# Minibinder design review: flagellar biosynthesis protein FlgN

The target is flagellar biosynthesis protein FlgN from Spongiibacteraceae.

Target sequence: MTKSLNNTLWTELEATFKHDIPATSKLLDLLQRERKALEERNYDEFQKIIGQKQQLLTILEFHANTRQQLLTAAGYTDEPSTLVAADQQAPLVAKAWRKLADEWRQCQELNEINERIAKRTRLVVGQILDLLRGSNSKNKLYTSKGDATAPSGGRAITSA

Starting binder sequence: SAELERRIIEDVIRRIEHLLATVPEQFTLAAFDRVLERTAEKLGVSVLEVLDVLYGVVEAAEKTEPGKAASAREYLERNHAYFEVVEAAEEAAQ

The predicted pose of the binder on its target:
């Protein structure tokens, strides 16, 4: 009975790995292409990548949470001990797990670099916007008509 | 002309505000390049002329907001260098 319940766990985990390994490989490719698009200032390529990247991240994070719930329900509390059990009971699952974990880590590292580049650009362009609004507000004050066509004076949505 | 410069500034403001409202977490150099290109196209000027107008705003702000002005100048200088290369490459391809 215990062996049958553990086989059910490994079967359920394997099902999520079958989807997530190729999805993670595609995400890594997208992140490498995103890095190149940022460096080459390729607006059209970057726009194509953003939606696909976001969809893959959402799905992969949802499946990671599902795997954690399955492991907790089966009484496993840490990855090292669970991988030891997988090596003994389902070695192909253990292999898939290590492959996914390694590729996921590479995705996280590259995504952090890409997001840092975008954040720096956003900060500087926000500063340019502030200066332009200051220049435009002087013109608006001299032509004051009480209309709402000028910037509302509210901050751009660039900062938290 | 002063009127053209005003229209350039207003159009750049509108385009940046729209872009930051739609993709605030994913703003890039390429998105800003597109803003400059669209403003230039709309008003019948070169991207370098749009950049020159933005330089003028930054220079006017140096006394009152020196930190923002310094960051903005450095960024615009990189954009100017970039568009000089792009224009030279387009001319060579003709």
């Amino acid at each position: 009975m215990t062996k049958s319940l553990n086989n059910t766990l490994w079967t359920e985990l394997e099902a999520t790995f079958k989807h997530d390994i190729p999805a993670t490989s595609k995400l890594l490719d997208l992140l490498q292409r995103e890095r190149k698009a940022l460096e080459e200032r390729n607006y059209d390529e970057f726009q194509k990548i953003i939606g696909q990247k976001q969809q893959l991240l959402t799905i992969l994070e949802f499946h990671a949470n599902t795997r954690q719930q399955l492991l907790t329900a089966a009484g496993y509390t840490d990855e090292p001990s669970t991988l030891v059990a997988a090596d003994q009971q389902a070695p192909l699952v253990a292999k898939a797990w290590r492959k996914l974990a390694d590729e996921w880590r590479q995705c996280q590292e590259l995504n952090e670099i890409n997001e840092r580049i975008a954040k720096r650009t956003r900060l500087v362009v926000g500063q340019i916007l502030d200066l332009l609004r200051g220049s435009n507000s002087k013109n608006k004050l001299y032509t004051s008509k009480g209309d709402a066509t000028a910037p509302s004076g509210g901050r751009a949505i660039t900062s938290a | 002309s002063a009127e053209l410069e005003r229209r350039i500034i207003e159009d750049v403001i509108r385009r940046i505000e729209h872009l930051l409202a739609t993709v605030p977490e994913q703003f890039t150099l390429a998105a800003f390049d597109r803003v400059l290109e669209r403003t230039a196209e709309k008003l019948g000027v070169s991207v370098l002329e749009v950049l020159d107008v933005l330089y003028g705003v930054v220079e006017a702000a140096e006394k009152t907001e020196p930190g923002k002005a310094a960051s903005a100048r450095e960024y615009l200088e990189r954009n100017h260098a970039y568009f000089e290369v792009v224009e030279a490459a387009e001319e060579a391809a003709q």

All structures and outcomes here are computed predictions, and none comes from an experiment.

## Trial 1: E10K

Binder E10, in helix 1, only grazes target N136. Against the parent sequence, E10K is predicted to bind equivalently, so it is set aside. The lysine also just brushes N136, which probably makes its charge unimportant. Elsewhere, binder K68 loses its salt bridge to target D130 at no evident cost.

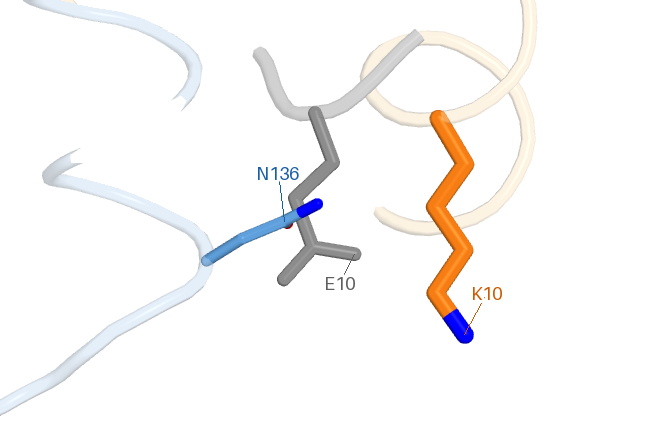
E10K beside target N136, with the old side chain gray, the new one orange and target residues blue. Only one of the repeated predictions is pictured each time, with dashes for its possible hydrogen bonds; the discussion ignores those that don't recur across predictions.

## Trial 2: I16Y

Binder I16, in helix 1, rests on target V125 and L129. With I16Y, the modelled complex is about as stable as before, and the parent sequence stands. Tyrosine keeps both contacts, but the pose shifts: binder L20 and V23 gain backbone hydrogen bonds to target R122, while binder F27 leaves it. These changes may cancel.

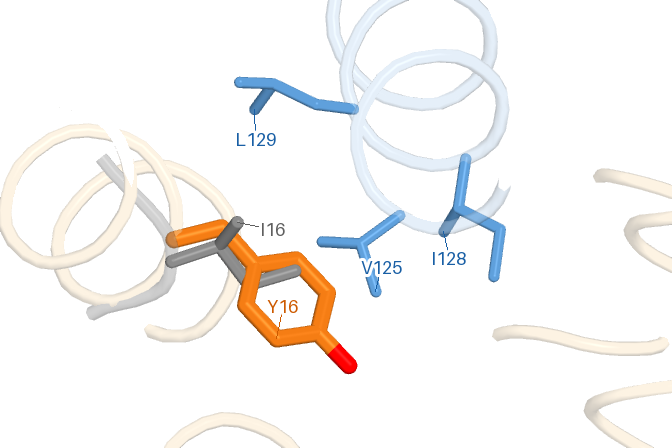
I16Y with target V125, I128 and L129, the old binder laid onto the new pose.

## Trial 3: L29D, A30D, R34F and L54F

In binder helix 2, L29 touches target R41, A30 touches R41 and Y43, and R34 lies against Y43 while pairing with target D44. Binder L54, in helix 3, meets target L132. For L29D, A30D, R34F and L54F, binding is expected to fall sharply, and the set is dropped.

In a shifted pose, D29 hydrogen-bonds to target T121 and D30 pairs with R41. Both phenylalanines keep their packing partners, but the D44 salt bridge is gone. Placing D30's charge against hydrophobic target L38 may contribute to the loss.

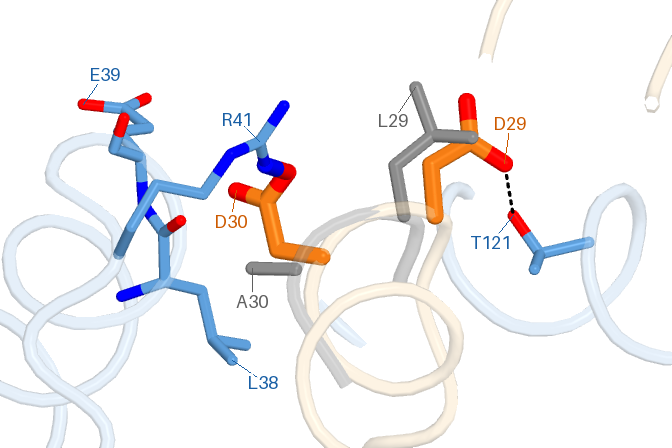
A30D and L29D with target L38, E39, R41 and T121, the old binder laid onto the new pose.

## Trial 4: F27Q

Binder F27, in helix 2, lies against target R122 and V125. For F27Q, the predicted binding verdict is favorable, and this becomes the parent sequence. Glutamine only skims target F46 and Q47, but the binder repositions, and its L20 and V23 form backbone hydrogen bonds to R122. The gain probably reflects the whole rearrangement, since those bonds also appear with I16Y without a net benefit.

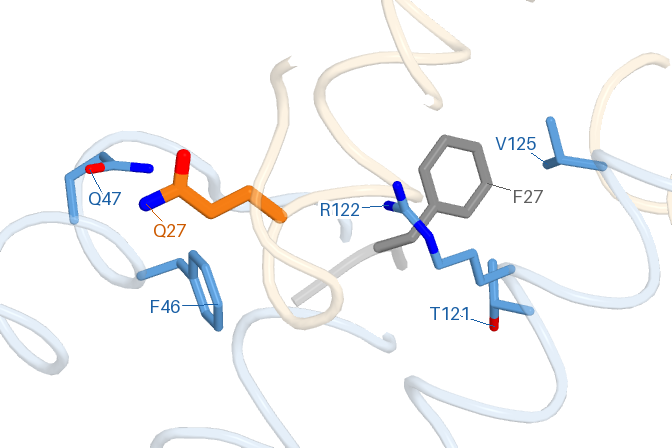
F27Q with target F46, Q47, R122 and V125.

## Trial 5: I9R, F32I, L54M and A69P

Binder I9 and L54 contact target L132, binder F32 meets target V125, and binder A69 grazes target L131. Relative to the parent sequence, I9R, F32I, L54M and A69P give far weaker predicted binding and are discarded. No reliable pose emerges, so the new contacts are unknown. Proline may disrupt binder helix 4, and arginine may suit hydrophobic L132 poorly.

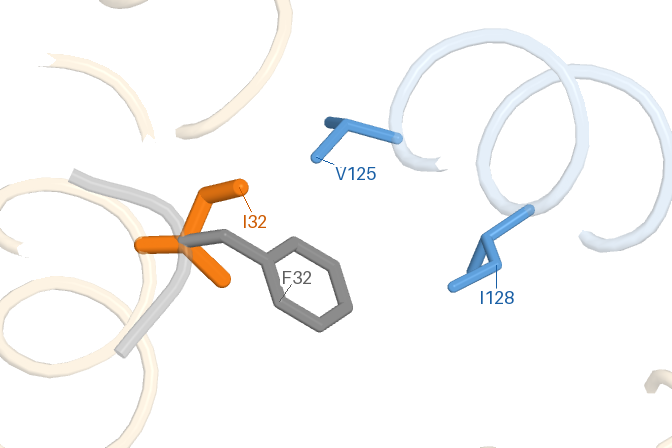
F32I with target V125 and I128.

## Trial 6: I16S and F32V

Binder I16 now touches target L129, and binder F32, in helix 2, touches target V125. If the binder acquires I16S and F32V, predicted stability stays about the same, so neither is kept. Serine still reaches L129, while valine barely reaches target T121 and V125. New packing by binder L20 and L29 may offset the smaller side chains.

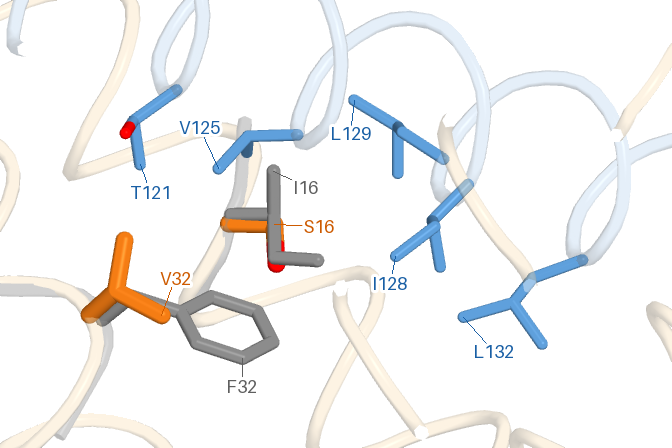
I16S and F32V with target T121, V125, I128 and L129.

## Trial 7: E17K, E25M, L54R and N79T

Binder E17 touches target L129 and pairs with R133, while binder E25 lies along target A118, K119 and R122. Binder L54 meets target L132, and binder N79 hydrogen-bonds to target R41. For E17K, E25M, L54R and N79T, computed binding falls steeply, and all are dropped.

The binder cannot be placed with confidence. Plausible causes include repulsion between K17 and target R133, the loss of an acid near K119 and R122, and a charge forced against L132.

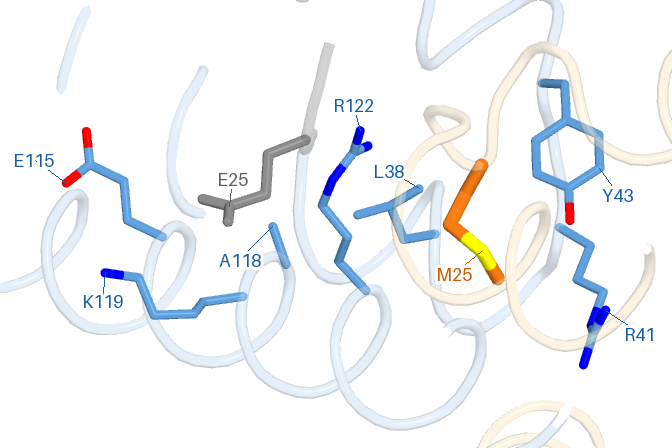
E25M with target residues including A118, K119 and R122, the variant laid onto the earlier design's pose.

## Trial 8: E17D and A69L

Binder E17, in helix 1, forms a salt bridge with target R133, and binder A69, in helix 4, skims target L131. The predicted verdict on E17D with A69L is neutral, leaving the parent sequence unchanged. Aspartate keeps the bridge, and leucine reaches target Q127 and L131. Charge may matter more than length at position 17.

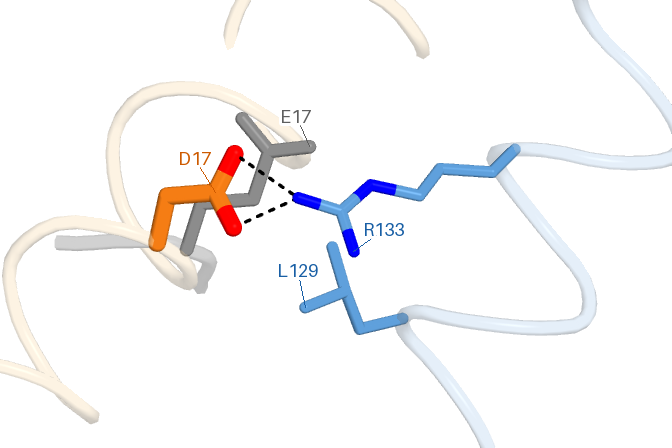
E17D with target L129 and R133.

## Trial 9: I16M and F32E

Binder I16 and F32 sit against target L129 and V125, respectively. Compared with the parent sequence, I16M with F32E is predicted to bind more weakly and is not kept. Methionine moves to target V125 and I128, and glutamate lies on V125. Because position 16 tolerates tyrosine and serine, the likelier cost is shielding E32's charge from water against a nonpolar surface.

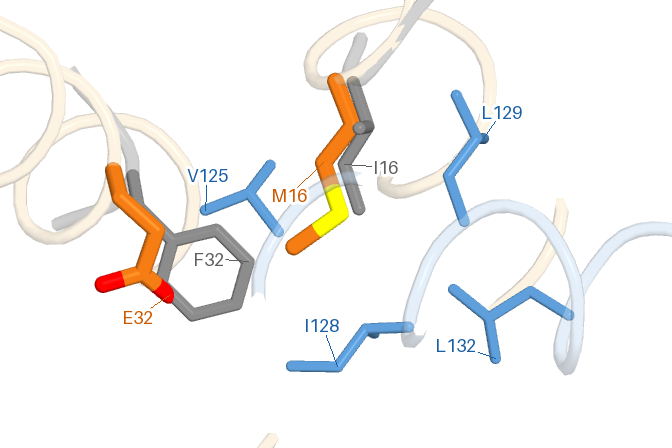
I16M and F32E with target V125, I128, L129 and L132.

## Trial 10: Q26E and Y75M

Binder Q26, in helix 2, lightly touches target F46, I50, K53 and A118. Binder Y75, in helix 4, covers target T121, V124, V125 and I128. With Q26E and Y75M, the modelled complex is more stable, and both enter the parent sequence.

E26 settles against F46, and methionine keeps V124 and V125. Binder F32 now reaches I128, and binder S71 reaches V124. The slimmer, flexible methionine may let its neighbors fit better, but neither mutation is tested alone.

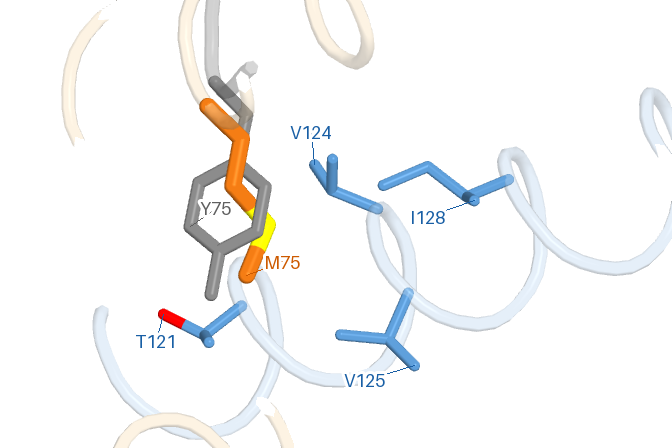
Y75M with target T121, V124, V125 and I128.

## Trial 11: Q27F, A30F, D33E and V58I

In binder helix 2, Q27 hydrogen-bonds to target Q47, A30 touches target Y43, and D33 bonds to Y43 and pairs with target R41. Binder V58, in helix 3, grazes target L131. For Q27F, A30F, D33E and V58I, binding is expected to rise, and all are carried forward.

F27 now covers target Y43, F46, Q47 and I50, a different site from its starting one. F30 spans target L38, R41, N42, Y43 and F46. E33 keeps the salt bridge, and I58 stays marginal. Aromatic packing around Y43 and F46 is a plausible explanation, though the credit belongs to the set.

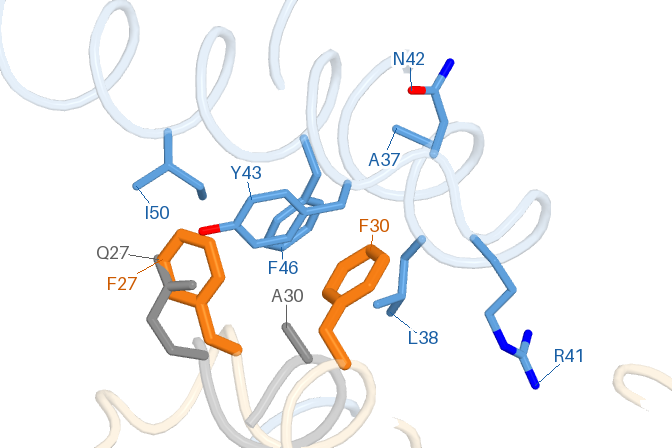
A30F and Q27F with target L38, R41, Y43, F46 and I50.

## Trial 12: S71A and Y82E

In binder helix 4, S71 hydrogen-bonds to target R120 and touches V124, while Y82 leans on target R41. For S71A and Y82E, the computed binding verdict is neutral, and neither is retained. Alanine keeps V124 and glutamate keeps R41, suggesting that the serine's hydrogen bond and the tyrosine's ring are dispensable.

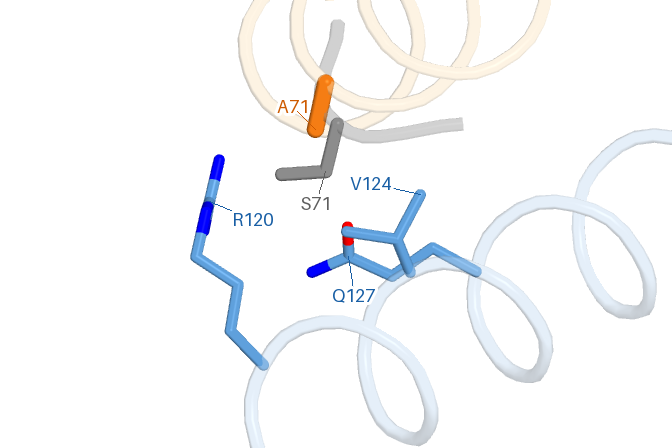
S71A with target R120, V124 and Q127.

## Trial 13: R6H, E33W, K68Y and N79D

Binder R6 has no steady target contact. Binder E33 pairs with target R41, which binder N79 grazes, and binder K68 pairs with target D130 while touching Q127 and L131. Against the parent sequence, R6H, E33W, K68Y and N79D give weaker predicted binding and are dropped.

H6 hydrogen-bonds to target N136, W33 rests on R41, and Y68 keeps L131 and makes a backbone hydrogen bond to Q127. D79 has no lasting partner. Losing both salt bridges may outweigh the additions.

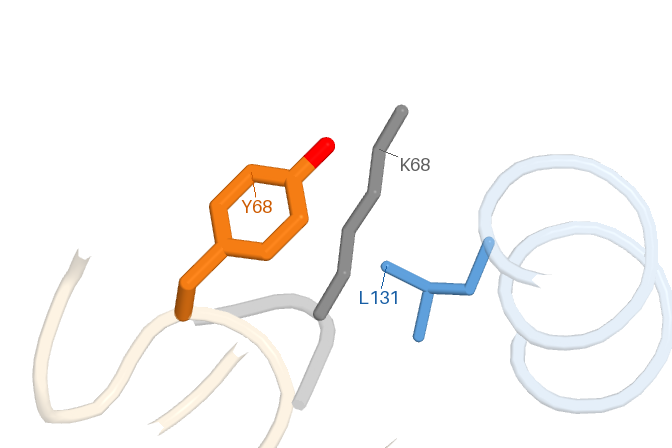
K68Y with target L131, the old binder laid onto the new pose.

## Trial 14: V23T and M75F

Binder V23, in a loop, makes a backbone hydrogen bond to target R122, and binder M75 touches target V124 and V125. Given V23T and M75F, the complex is predicted to be about as stable, so the parent sequence stays. Threonine preserves the bond, which needs no particular side chain. Phenylalanine adds target T121 and I128, yet the wider contact brings no evident gain.

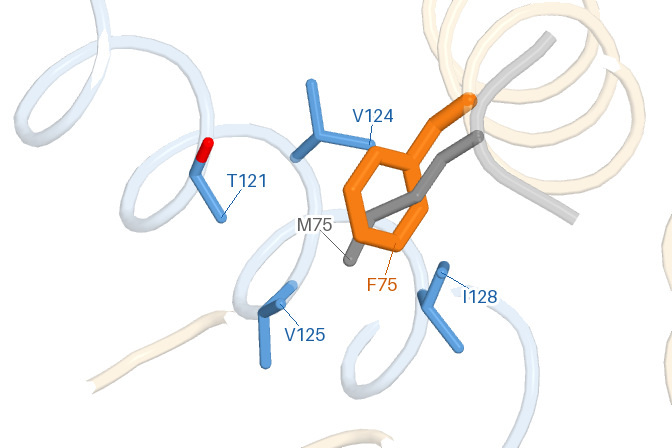
M75F with target T121, V124, V125 and I128.

## Trial 15: I16L, V23T, E25P and F27L

Binder I16 touches target L129, binder V23 bonds to target R122, and binder E25 meets target A118, K119 and R122. Binder F27 covers target Y43, F46, Q47 and I50. For I16L, V23T, E25P and F27L, binding is expected to fall, and none is kept.

L16 and T23 preserve their contacts, but P25 loses K119 and L27 loses Y43 and I50. Binder T28 also gives up its hydrogen bond to R122. The changes in helix 2 seem the likelier cause.

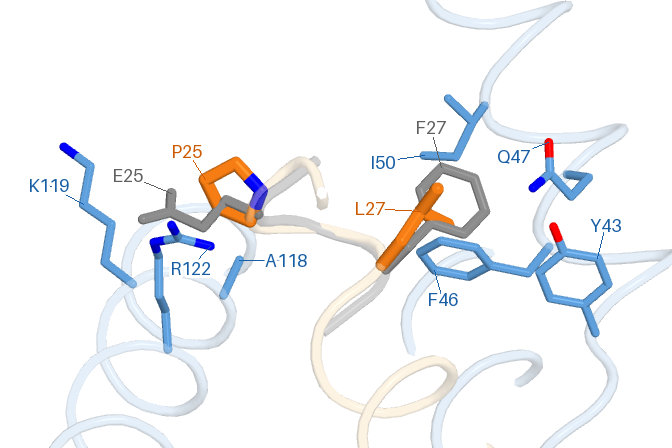
F27L and E25P with target Y43, F46, I50, K119 and R122.

## Trial 16: S71A and M75A

Binder S71 engages target R120 and V124, and binder M75 lies on target V124 and V125. The predicted verdict on S71A with M75A is neutral, and the parent sequence stands. Both alanines barely reach the target, so these helix 4 side chains appear to contribute little in this design.

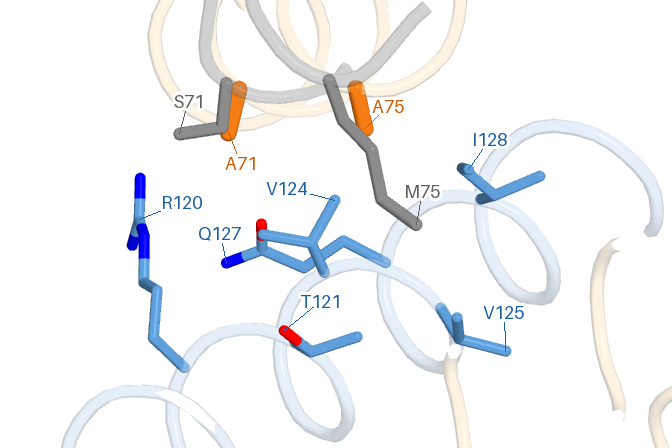
M75A and S71A with target R120, V124, V125 and Q127.

## Trial 17: E26L and T28I

In binder helix 2, E26 touches target F46 and I50, while T28 sits against target T121, R122 and V125 and hydrogen-bonds to R122. Versus the parent sequence, E26L with T28I is predicted to bind more weakly and is discarded. The packing survives, but isoleucine has no hydroxyl to offer R122, and binder V23 loses its bond there too. Depriving that arginine of partners may explain the decline, though E26L could contribute.

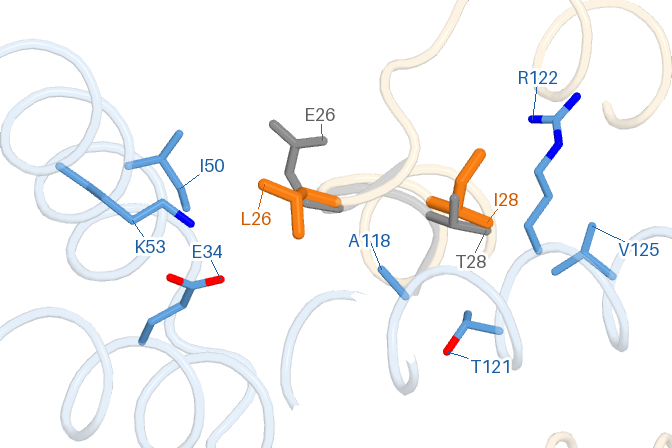
E26L and T28I with target I50, T121, R122 and V125.

## Trial 18: E26Q and I58V

Binder E26 rests on target F46 and I50, and binder I58 skims target L131. With the reversions E26Q and I58V, the modelled complex is about as stable as before, and neither is adopted. The contacts persist, suggesting that neither the charge at 26 nor the extra methyl at 58 matters much.

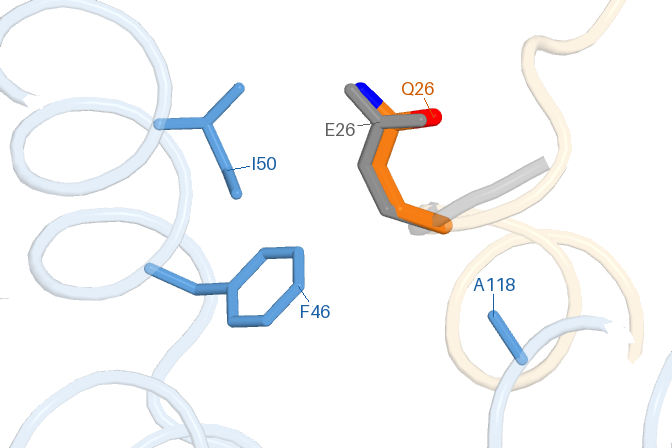
E26Q with target F46, I50 and A118.

## The final design

The best design comes from trial 11 and is predicted to bind far better than the start, with a confidently modelled interface. It carries Q26E, A30F, D33E, V58I and Y75M, with position 27 back to phenylalanine.

Final binder sequence: SAELERRIIEDVIRRIEHLLATVPEEFTLFAFERVLERTAEKLGVSVLEVLDVLYGVIEAAEKTEPGKAASAREMLERNHAYFEVVEAAEEAAQ

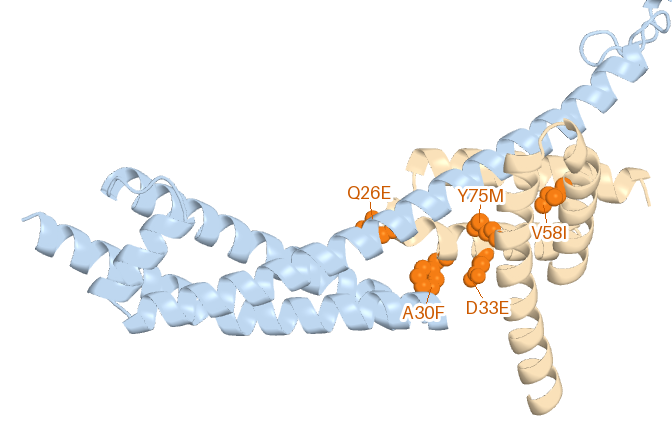
The final complex, with the target pale blue, the binder pale orange and side chains that differ from the start as orange spheres.

## What FlgN wants from a binder

The predictions favor aromatic rings at binder positions 27 and 30, set against the target patch of L38, Y43, F46 and I50. Context matters, since glutamine outperforms phenylalanine at 27 in the starting design. They also favor hydrophobic side chains along target V125, I128, L129 and L132, supplied by binder positions 9, 12, 13, 32, 54 and 57, although 12, 13 and 57 are never varied.

Around this core, the favored designs give the target's arginines polar partners: acids at binder 17 and 33 for target R133 and R41, and the T28 hydroxyl plus the backbone at 20 and 23 for target R122. Binder positions 10, 16, 71, 75 and 82 appear tolerant.

The predictions disfavor sets that put charges against hydrophobic surface at binder 9, 30, 32 or 54, introduce helical prolines at 25 or 69, or remove the polar partners at 17, 28 or 33. Each warning is inferred from mutations made in combination.